Nanobody designs against a Firestonebacteria response regulator domain

Target, a response regulatory domain-containing protein from Candidatus Firestonebacteria (possibly one domain of it): MKTILVVDDEENIRQLYSEAFKEEGYNVLLAATGTEGLEMASKNTVDLIILDIRLPDIDGLSVLEKLSRDNKKEVPPVILNSAYSGYENNSNVWLAEKYLIKSGDLEELKNTVKKIVERK

Starting nanobody: QVQLVESGGGLVQAGGSLRLSCAASGSDLSDYGVGWYRQAPGKQRELVAAISRGDRTGYADSVKGRFTLSRDNAKNTVYLQMNSLKPEDTAVYYCNVRSDGNYWGQGTQVTVSS

Modelled complex:
């Protein structure tokens, strides 16, 4: 069973995402802040991270940077889930899997998650 | 303090459409996401759709493809467009903001006749 970590500060979004991905057969971990997301990624085996860029404590790009500096050898694939364009040229985006969900659409996100986790 | 008022409910025949509104006062909805819940008689309140402050959206499987969220920041309002309505969509619909507190509107009744 693949484990997905959702890092998003919107409780209703986390609930919908959790229900949707559990329905697809994933184990789901939830974090409301970037710091909580880092802690969960450190303490758990996570197969994929869905990461909001705008978080209340630190931005998601800083989360990516901190993940890459962890003593753990492998950063799981990361999908940046943002309706904003313009992040494609940020150097920290290169630390994620090359998936940026610009639509903000859960169905596109579900399809992208499946594509990534089934490759592995 | 966030105060939320739902409107736009009513009686509609199956296959019809309604647009619900969630208008806020006391705070700017552009700073918050909105969840739409519904509660049918004798059932638990269920989350059917949500939009984040960054306009990320999600829908429960029971409503995907039929319900669409949108936001009008000039009116401080979030809309739920409900198309192809079915009798099982009959419920009281509530909008919800979860921020420094948990805020609910009073609800608006949607009744879909067959």
């Amino acid at each position: 069973m693949k484990t997905i970590l959702v890092v998003d500060d919107e409780e209703n979004i986390r609930q919908l995402y959790s229900e949707a991905f559990k329905e697809e057969g994933y184990n789901v971990l939830l974090a409301a802040t970037g710091t909580e997301g880092l802690e969960m990624a450190s303490k758990n085996t996570v197969d994929l991270i869905i990461l909001d860029i705008r978080l209340p404590d630190i931005d998601g790009l800083s989360v990516l940077e901190k993940l890459s500096r962890d003593n753990k050898k492998e950063v799981p694939p990361v999908i940046l889930n943002s309706a904003y364009s313009g992040y494609e040229n940020n150097s920290n985006v290169w630390l994620a899997e090359k998936y940026l969900i610009k639509s903000g659409d859960l169905e596109e996100l579900k399809n992208t998650v499946k594509k990534i986790v089934e490759r592995k | 303090q966030v105060q939320l008022v739902e409107s736009g409910g009513g009686l509609v025949q199956a296959g019809g459409s309604l647009r619900l509104s969630c208008a806020a006062s006391g705070s700017d909805l552009s700073d918050y996401g909105v969840g739409w819940y519904r509660q049918a008689p004798g059932k638990q309140r269920e989350l059917v759709a949500a939009i984040s402050r960054g306009d990320r959206t999600g829908y429960a499987d029971s409503v995907k493809g039929r319900f669409t969220l949108s936001r009008d920041n000039a009116k401080n309002t979030v809309y739920l467009q409900m198309n192809s309505l079915k009798p099982e969509d009959t419920a009281v619909y509530y909008c919800n903001v979860r921020s420094d507190g948990n805020y609910w509107g009073q609800g608006t009744q949607v009744t879909v006749s067959s």

The site is largely acidic. It spans the target's Asp8 to Glu11, the helix face bearing Asn12, Ile13 and Leu16, nearby Asp52 and Asn81, and the stretch from Lys102 to Lys110. The binder meets it with all three CDRs and part of its framework. Numbering is sequential along each chain, without an antibody scheme. All structures and binding outcomes here are computed predictions, not measurements. Each design is made from the baseline, the best design so far, and compared with it.

With R56K and T57R in CDR2, the modelled interface improves. Lys56 keeps the arginine's salt bridges to the target's Asp8 and Asp52, though it no longer packs on Asp52. Arg57 keeps the backbone hydrogen bonds to target Gly104 and Leu106 but loses a further bond to Gly104. Binder Leu47 and Ser52 also lose their packing on target Asn12 and Glu10, respectively. These contacts do not explain the gain, although extra positive charge may suit an acidic site. Both changes enter the baseline.

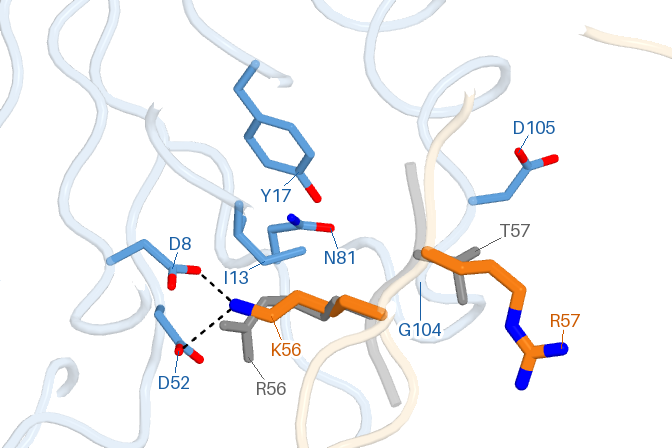
R56K and T57R near target Asp8, Asp52 and Gly104, with old side chains gray, new ones orange and target residues blue. Throughout, dashed lines are the polar contacts of just the one model drawn; the discussion ignores those that don't recur across predictions.

S52N with Y59F is predicted to impair binding severely, leaving no reliable pose. In the baseline, binder Ser52 rests against the target's Ile13, while Tyr59 only grazes Leu16 and Leu106. A larger polar group may fit poorly beside isoleucine, but either change could be responsible.

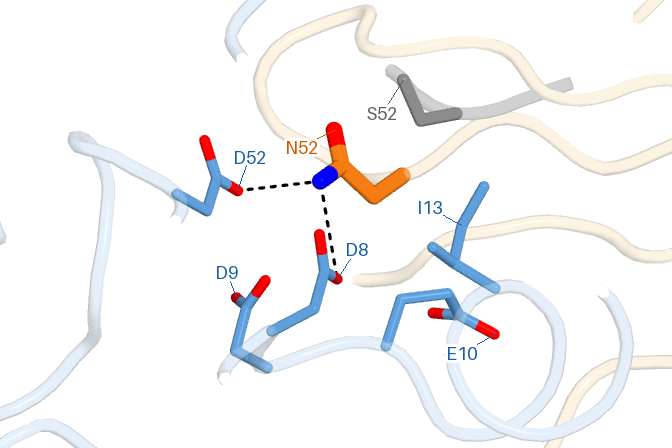
S52N beside target Asp9, Glu10 and Ile13.

G33K, in CDR1, makes the modelled interface deteriorate sharply. Binder Gly33 hydrogen-bonds through its backbone to target Glu10, and with lysine there the complex cannot be placed with confidence. The charge looks suitable for this acidic patch, so the likelier problem is a lack of room for the side chain.

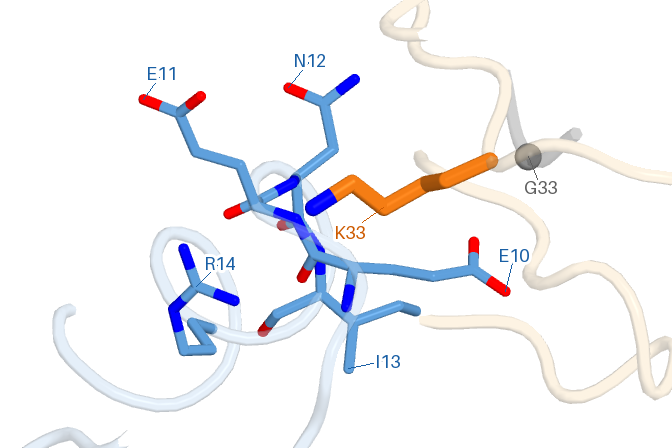
G33K laid onto the baseline pose, near target Glu10, Glu11 and Asn12.

Combining G33L with R53I is also predicted to impair binding greatly, and no dependable pose emerges. Binder Arg53 forms salt bridges with target Asp9 and Glu10 and a backbone hydrogen bond to Glu10, despite lying near the target's like-charged Arg54. Isoleucine cannot pair with those acids, and leucine may crowd position 33. The two effects cannot be separated.

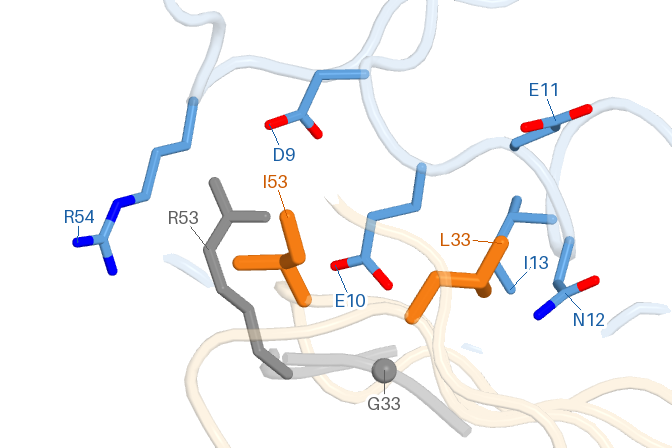
R53I and G33L laid onto the baseline pose, near target Asp9, Glu10 and Arg54.

Under Y59D and N96K, the modelled interface deteriorates badly and the pose becomes uncertain. Binder Asn96, in CDR3, hydrogen-bonds to target Asn12, a bond that the longer lysine may be unable to reproduce. Aspartate at 59 would bring a charge close to the target's Leu16 and Leu106. Either could be costly.

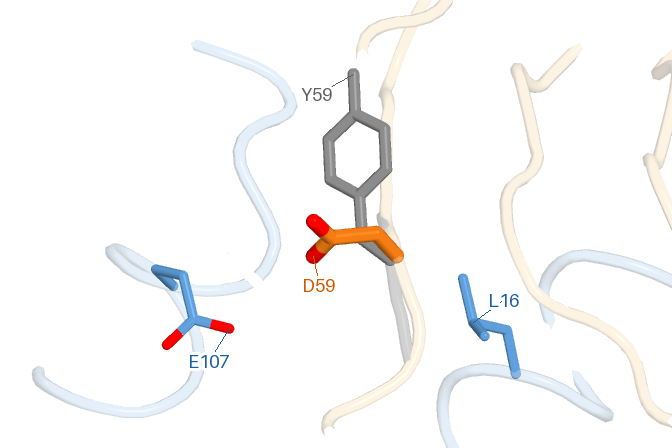
Y59D laid onto the baseline pose, with target Leu16 and Glu107.

Y59L alone is predicted to improve binding. Like the tyrosine, binder Leu59 only brushes the target's Leu16 and Leu106, so no new contact accounts for the result. A smaller aliphatic side chain may simply sit more comfortably at this hydrophobic edge. Leu59 joins the baseline.

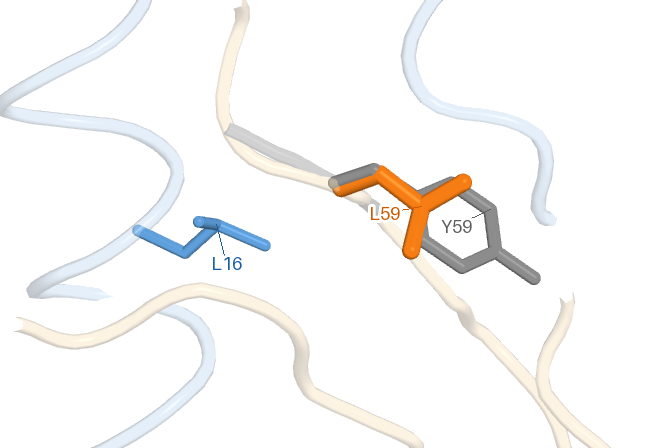
Y59L beside target Leu16.

With G33I and L59A, the modelled interface deteriorates greatly, and no trustworthy pose remains. Isoleucine puts a branched side chain where the binder's backbone approaches target Glu10, and alanine shortens the residue near Leu16 and Leu106. The lysine result makes position 33 the stronger suspect, but alanine is not tested alone.

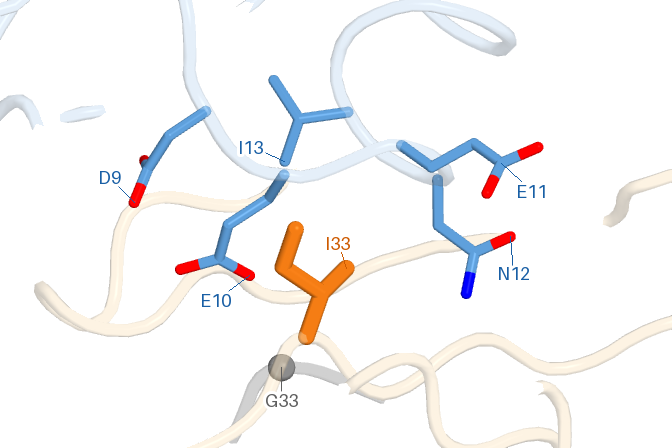
G33I laid onto the baseline pose, near target Glu10, Asn12 and Ile13.

R57T, which restores the starting residue, is predicted to impair binding substantially. The binder's Arg57 pairs backbone to backbone with target Gly104 and Leu106. Thr57 instead hydrogen-bonds to the backbone of Ser103 and Gly104 and packs on Gly104, while binder Leu47 regains its packing on target Asn12. The new contacts evidently do not compensate. Threonine made the backbone pairing in the starting design, so arginine's advantage may depend on its neighbours or on its charge. Arg57 stays.

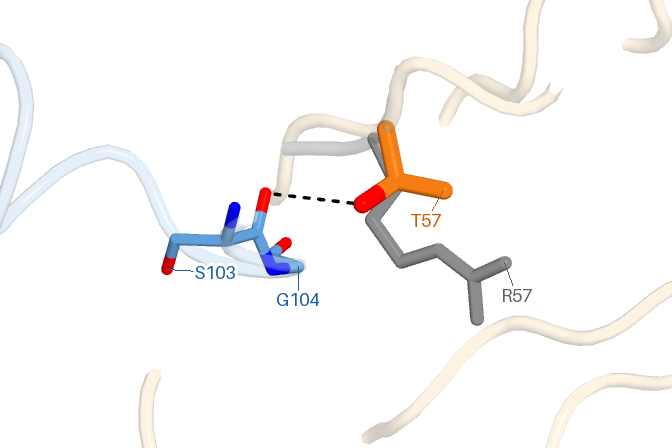
R57T beside target Ser103 and Gly104.

S52Y together with R53E causes a steep deterioration of the modelled interface, with no well-defined pose. Tyrosine needs far more room than binder Ser52 takes up against target Ile13. Glutamate at 53 replaces the partner of target Asp9 and Glu10 with a charge that should repel them. Both are plausible causes.

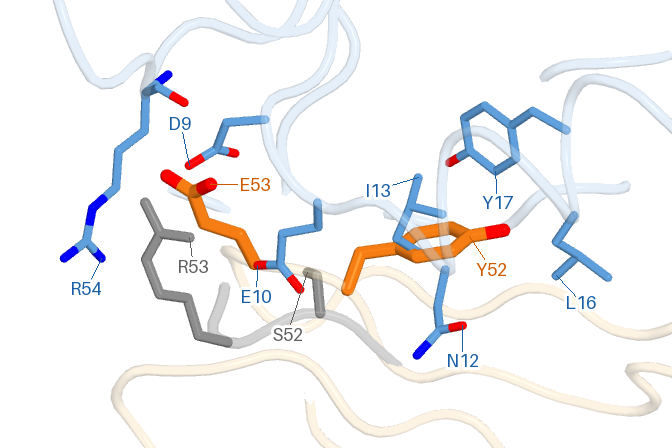
S52Y and R53E laid onto the baseline pose, near target Asp9, Glu10 and Ile13.

The pair R53P and G54L is predicted to impair binding heavily, and the binder's placement is unresolved. Proline removes the charge that pairs with target Asp9 and Glu10, and it restricts the backbone. Binder Gly54 lies only lightly against target Glu10 and Ala83, but its flexibility may help CDR2 turn. Neither explanation is tested separately.

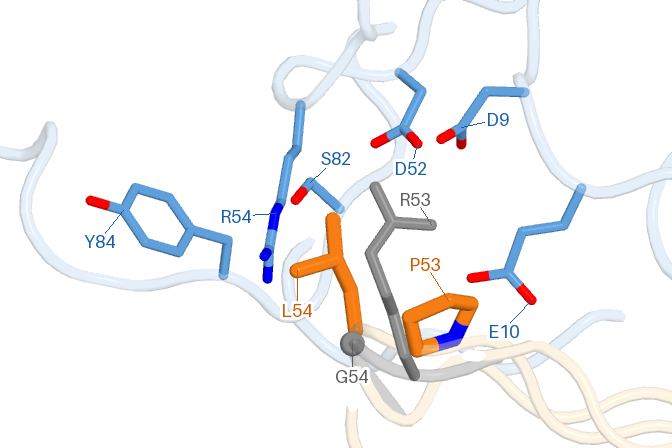
R53P and G54L laid onto the baseline pose, near target Asp9, Glu10 and Arg54.

With just N96Q, the modelled interface deteriorates drastically and yields no credible pose. Glutamine offers the same amide as the binder's asparagine, one methylene farther out. The hydrogen bond to target Asn12 therefore seems to depend on exact reach, which would also fit the earlier design containing Lys96.

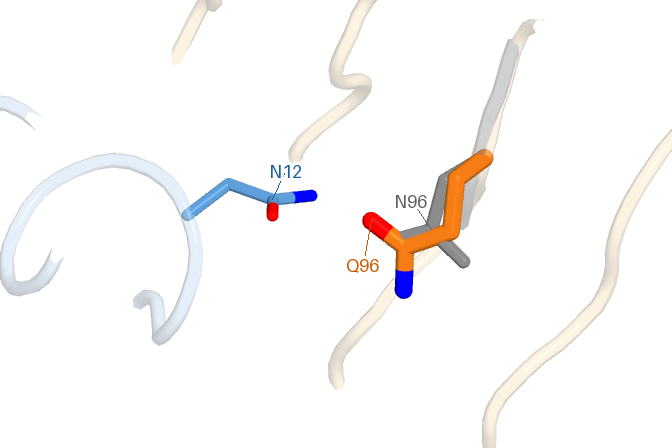
N96Q laid onto the baseline pose, beside target Asn12.

G54K and G58L are together predicted to impair binding severely, with the pose left in doubt. Both CDR2 glycines make only glancing contact, Gly54 with target Glu10 and Ala83, and Gly58 with Leu16 and Leu106. Light contact need not mean spare room, and either glycine may be supporting the shape of the loop.

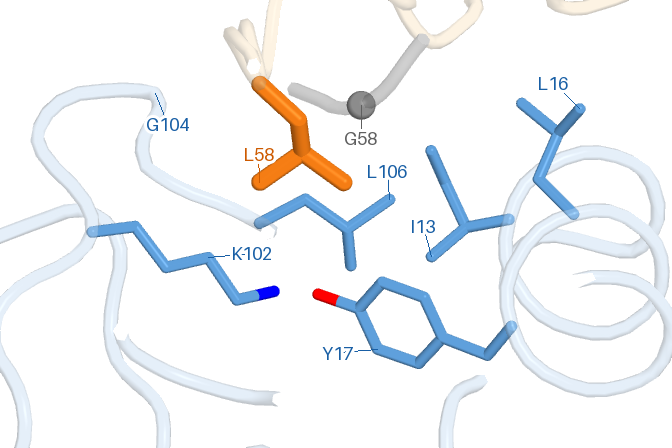
G58L near target Ile13, Leu16, Tyr17 and Leu106.

When G33T is paired with D55K, the modelled interface deteriorates sharply and has no settled pose. Binder Asp55 has no consistent target contact to lose, whereas Gly33 has its backbone bond to target Glu10. This suggests that even threonine is too large at 33, though a cost from Lys55 cannot be excluded.

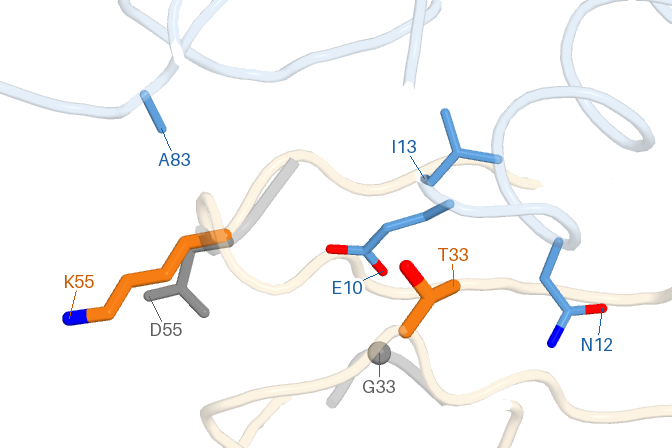
G33T and D55K laid onto the baseline pose, near target Glu10, Asn12 and Ala83.

D55T with R98K is predicted to improve binding. Binder Thr55 packs on the target's Ala83, where aspartate made no lasting contact, and the change removes a negative charge near an acidic surface. In CDR3, Lys98 still packs on target Glu11 but exchanges the arginine's salt bridge with it for a hydrogen bond to Asn12. Either change may supply the gain, and both pass into the baseline.

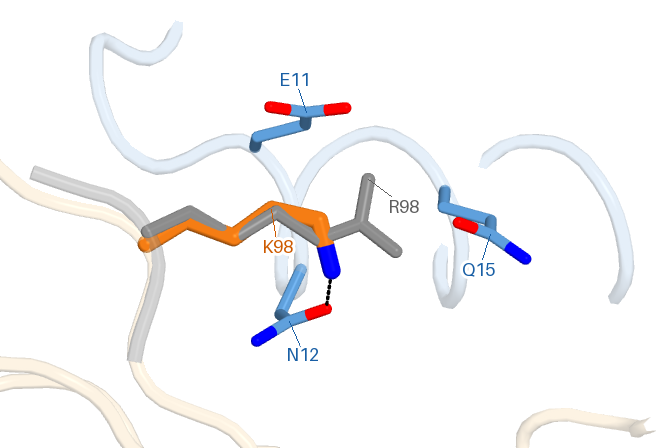
R98K beside target Glu11, Asn12 and Gln15.

G35T plus K56Q makes the modelled interface deteriorate greatly, leaving the pose unreliable. Binder Lys56 forms salt bridges with target Asp8 and Asp52 and packs on Asn81, and neutral glutamine cannot replace those charge pairs. Threonine also adds bulk where binder Gly35 skims target Asn12, so the lost charge may not be the whole cause.

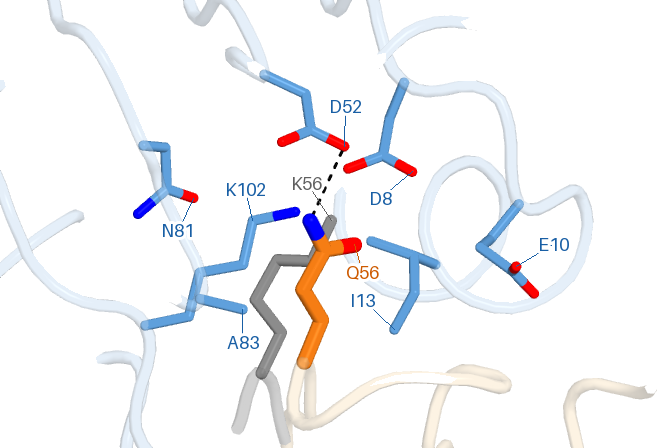
K56Q near target Asp8, Asp52 and Asn81.

A50V and K56L are likewise predicted to impair binding by a wide margin, without a convincing pose. Binder Ala50 packs on target Asn12 and Leu16, where valine may be too wide. Leucine at 56 would leave the target's Asp8 and Asp52 without their positive partner. Both designs with a neutral residue at 56 fare poorly, though each carries a second change.

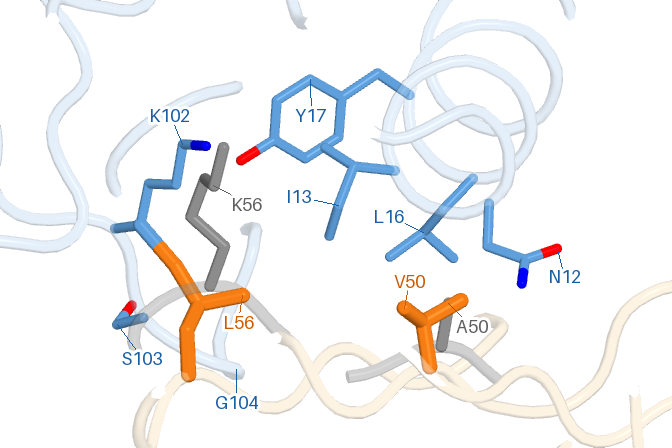
K56L and A50V near target Asn12, Leu16 and Gly104.

With V34Y and G58V, the modelled interface deteriorates steeply and no firm pose is found. Binder Val34 has only marginal contact with target Asn12, and a large ring there could disturb the nanobody's own packing. Valine, like leucine before it, may crowd position 58 near target Leu16 and Leu106. The contacts do not show which matters.

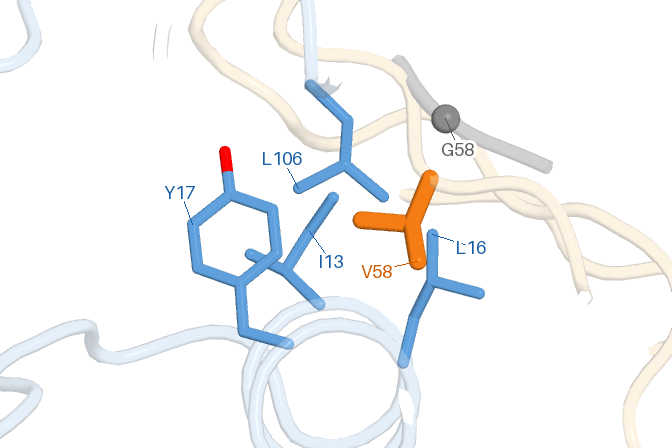
G58V laid onto the baseline pose, near target Ile13, Leu16 and Leu106.

R53I combined with N96G is predicted to impair binding severely, again without a reliable pose. Isoleucine cannot form the binder's salt bridges to target Asp9 and Glu10, and glycine has no amide side chain to offer target Asn12. Polar contacts are removed at two places at once, so the loss cannot be assigned to one.

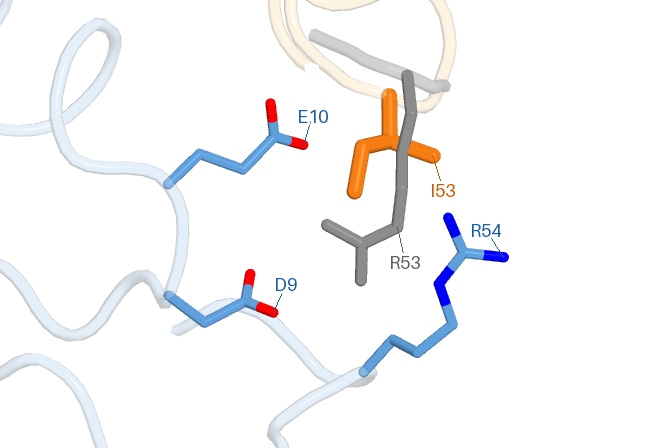
R53I laid onto the baseline pose, near target Asp9, Glu10 and Arg54.

The best design overall carries D55T, R56K, T57R, Y59L and R98K. Its modelled interface is confident and greatly improved over the start.

Final nanobody: QVQLVESGGGLVQAGGSLRLSCAASGSDLSDYGVGWYRQAPGKQRELVAAISRGTKRGLADSVKGRFTLSRDNAKNTVYLQMNSLKPEDTAVYYCNVKSDGNYWGQGTQVTVSS

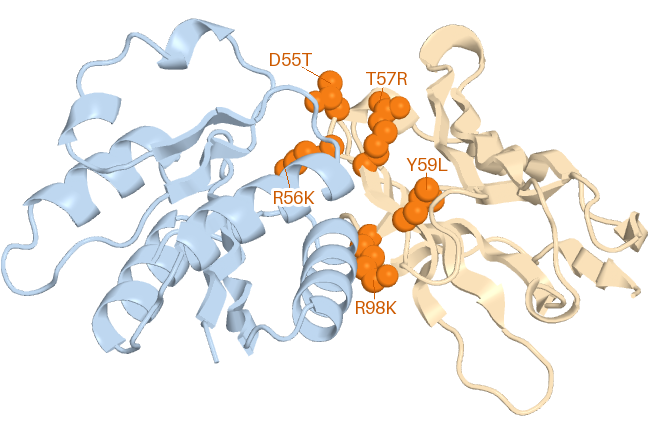
The whole final complex, with the target pale blue, the binder pale orange and side chains that differ from the start as orange spheres.

Against this target, the predictions favor positive side chains in CDR2: Arg53 facing the target's Asp9 and Glu10, and Lys56 facing Asp8 and Asp52. They also favor Arg57, whose backbone pairs with target Gly104 and Leu106. Target Asn12 is a hub for hydrogen bonds from binder Tyr37, Asn96 and Lys98, and asparagine is strongly preferred to glutamine at 96. Leucine is favored over tyrosine at 59, and Thr55, against target Ala83, is favored as a pair with Lys98. In the framework, Leu47 packs on target Gln15 and Leu16, while Asp61 and Lys64 form salt bridges with target Lys110 and Glu107, respectively, although none of these is varied.

The predictions also favor keeping the binder's small residues small, most clearly Gly33 beside target Glu10. They argue against added bulk at Val34, Gly35, Ala50, Ser52, Gly54 and Gly58, and against losing the positive charge at 53 or 56, though that evidence comes only from paired changes.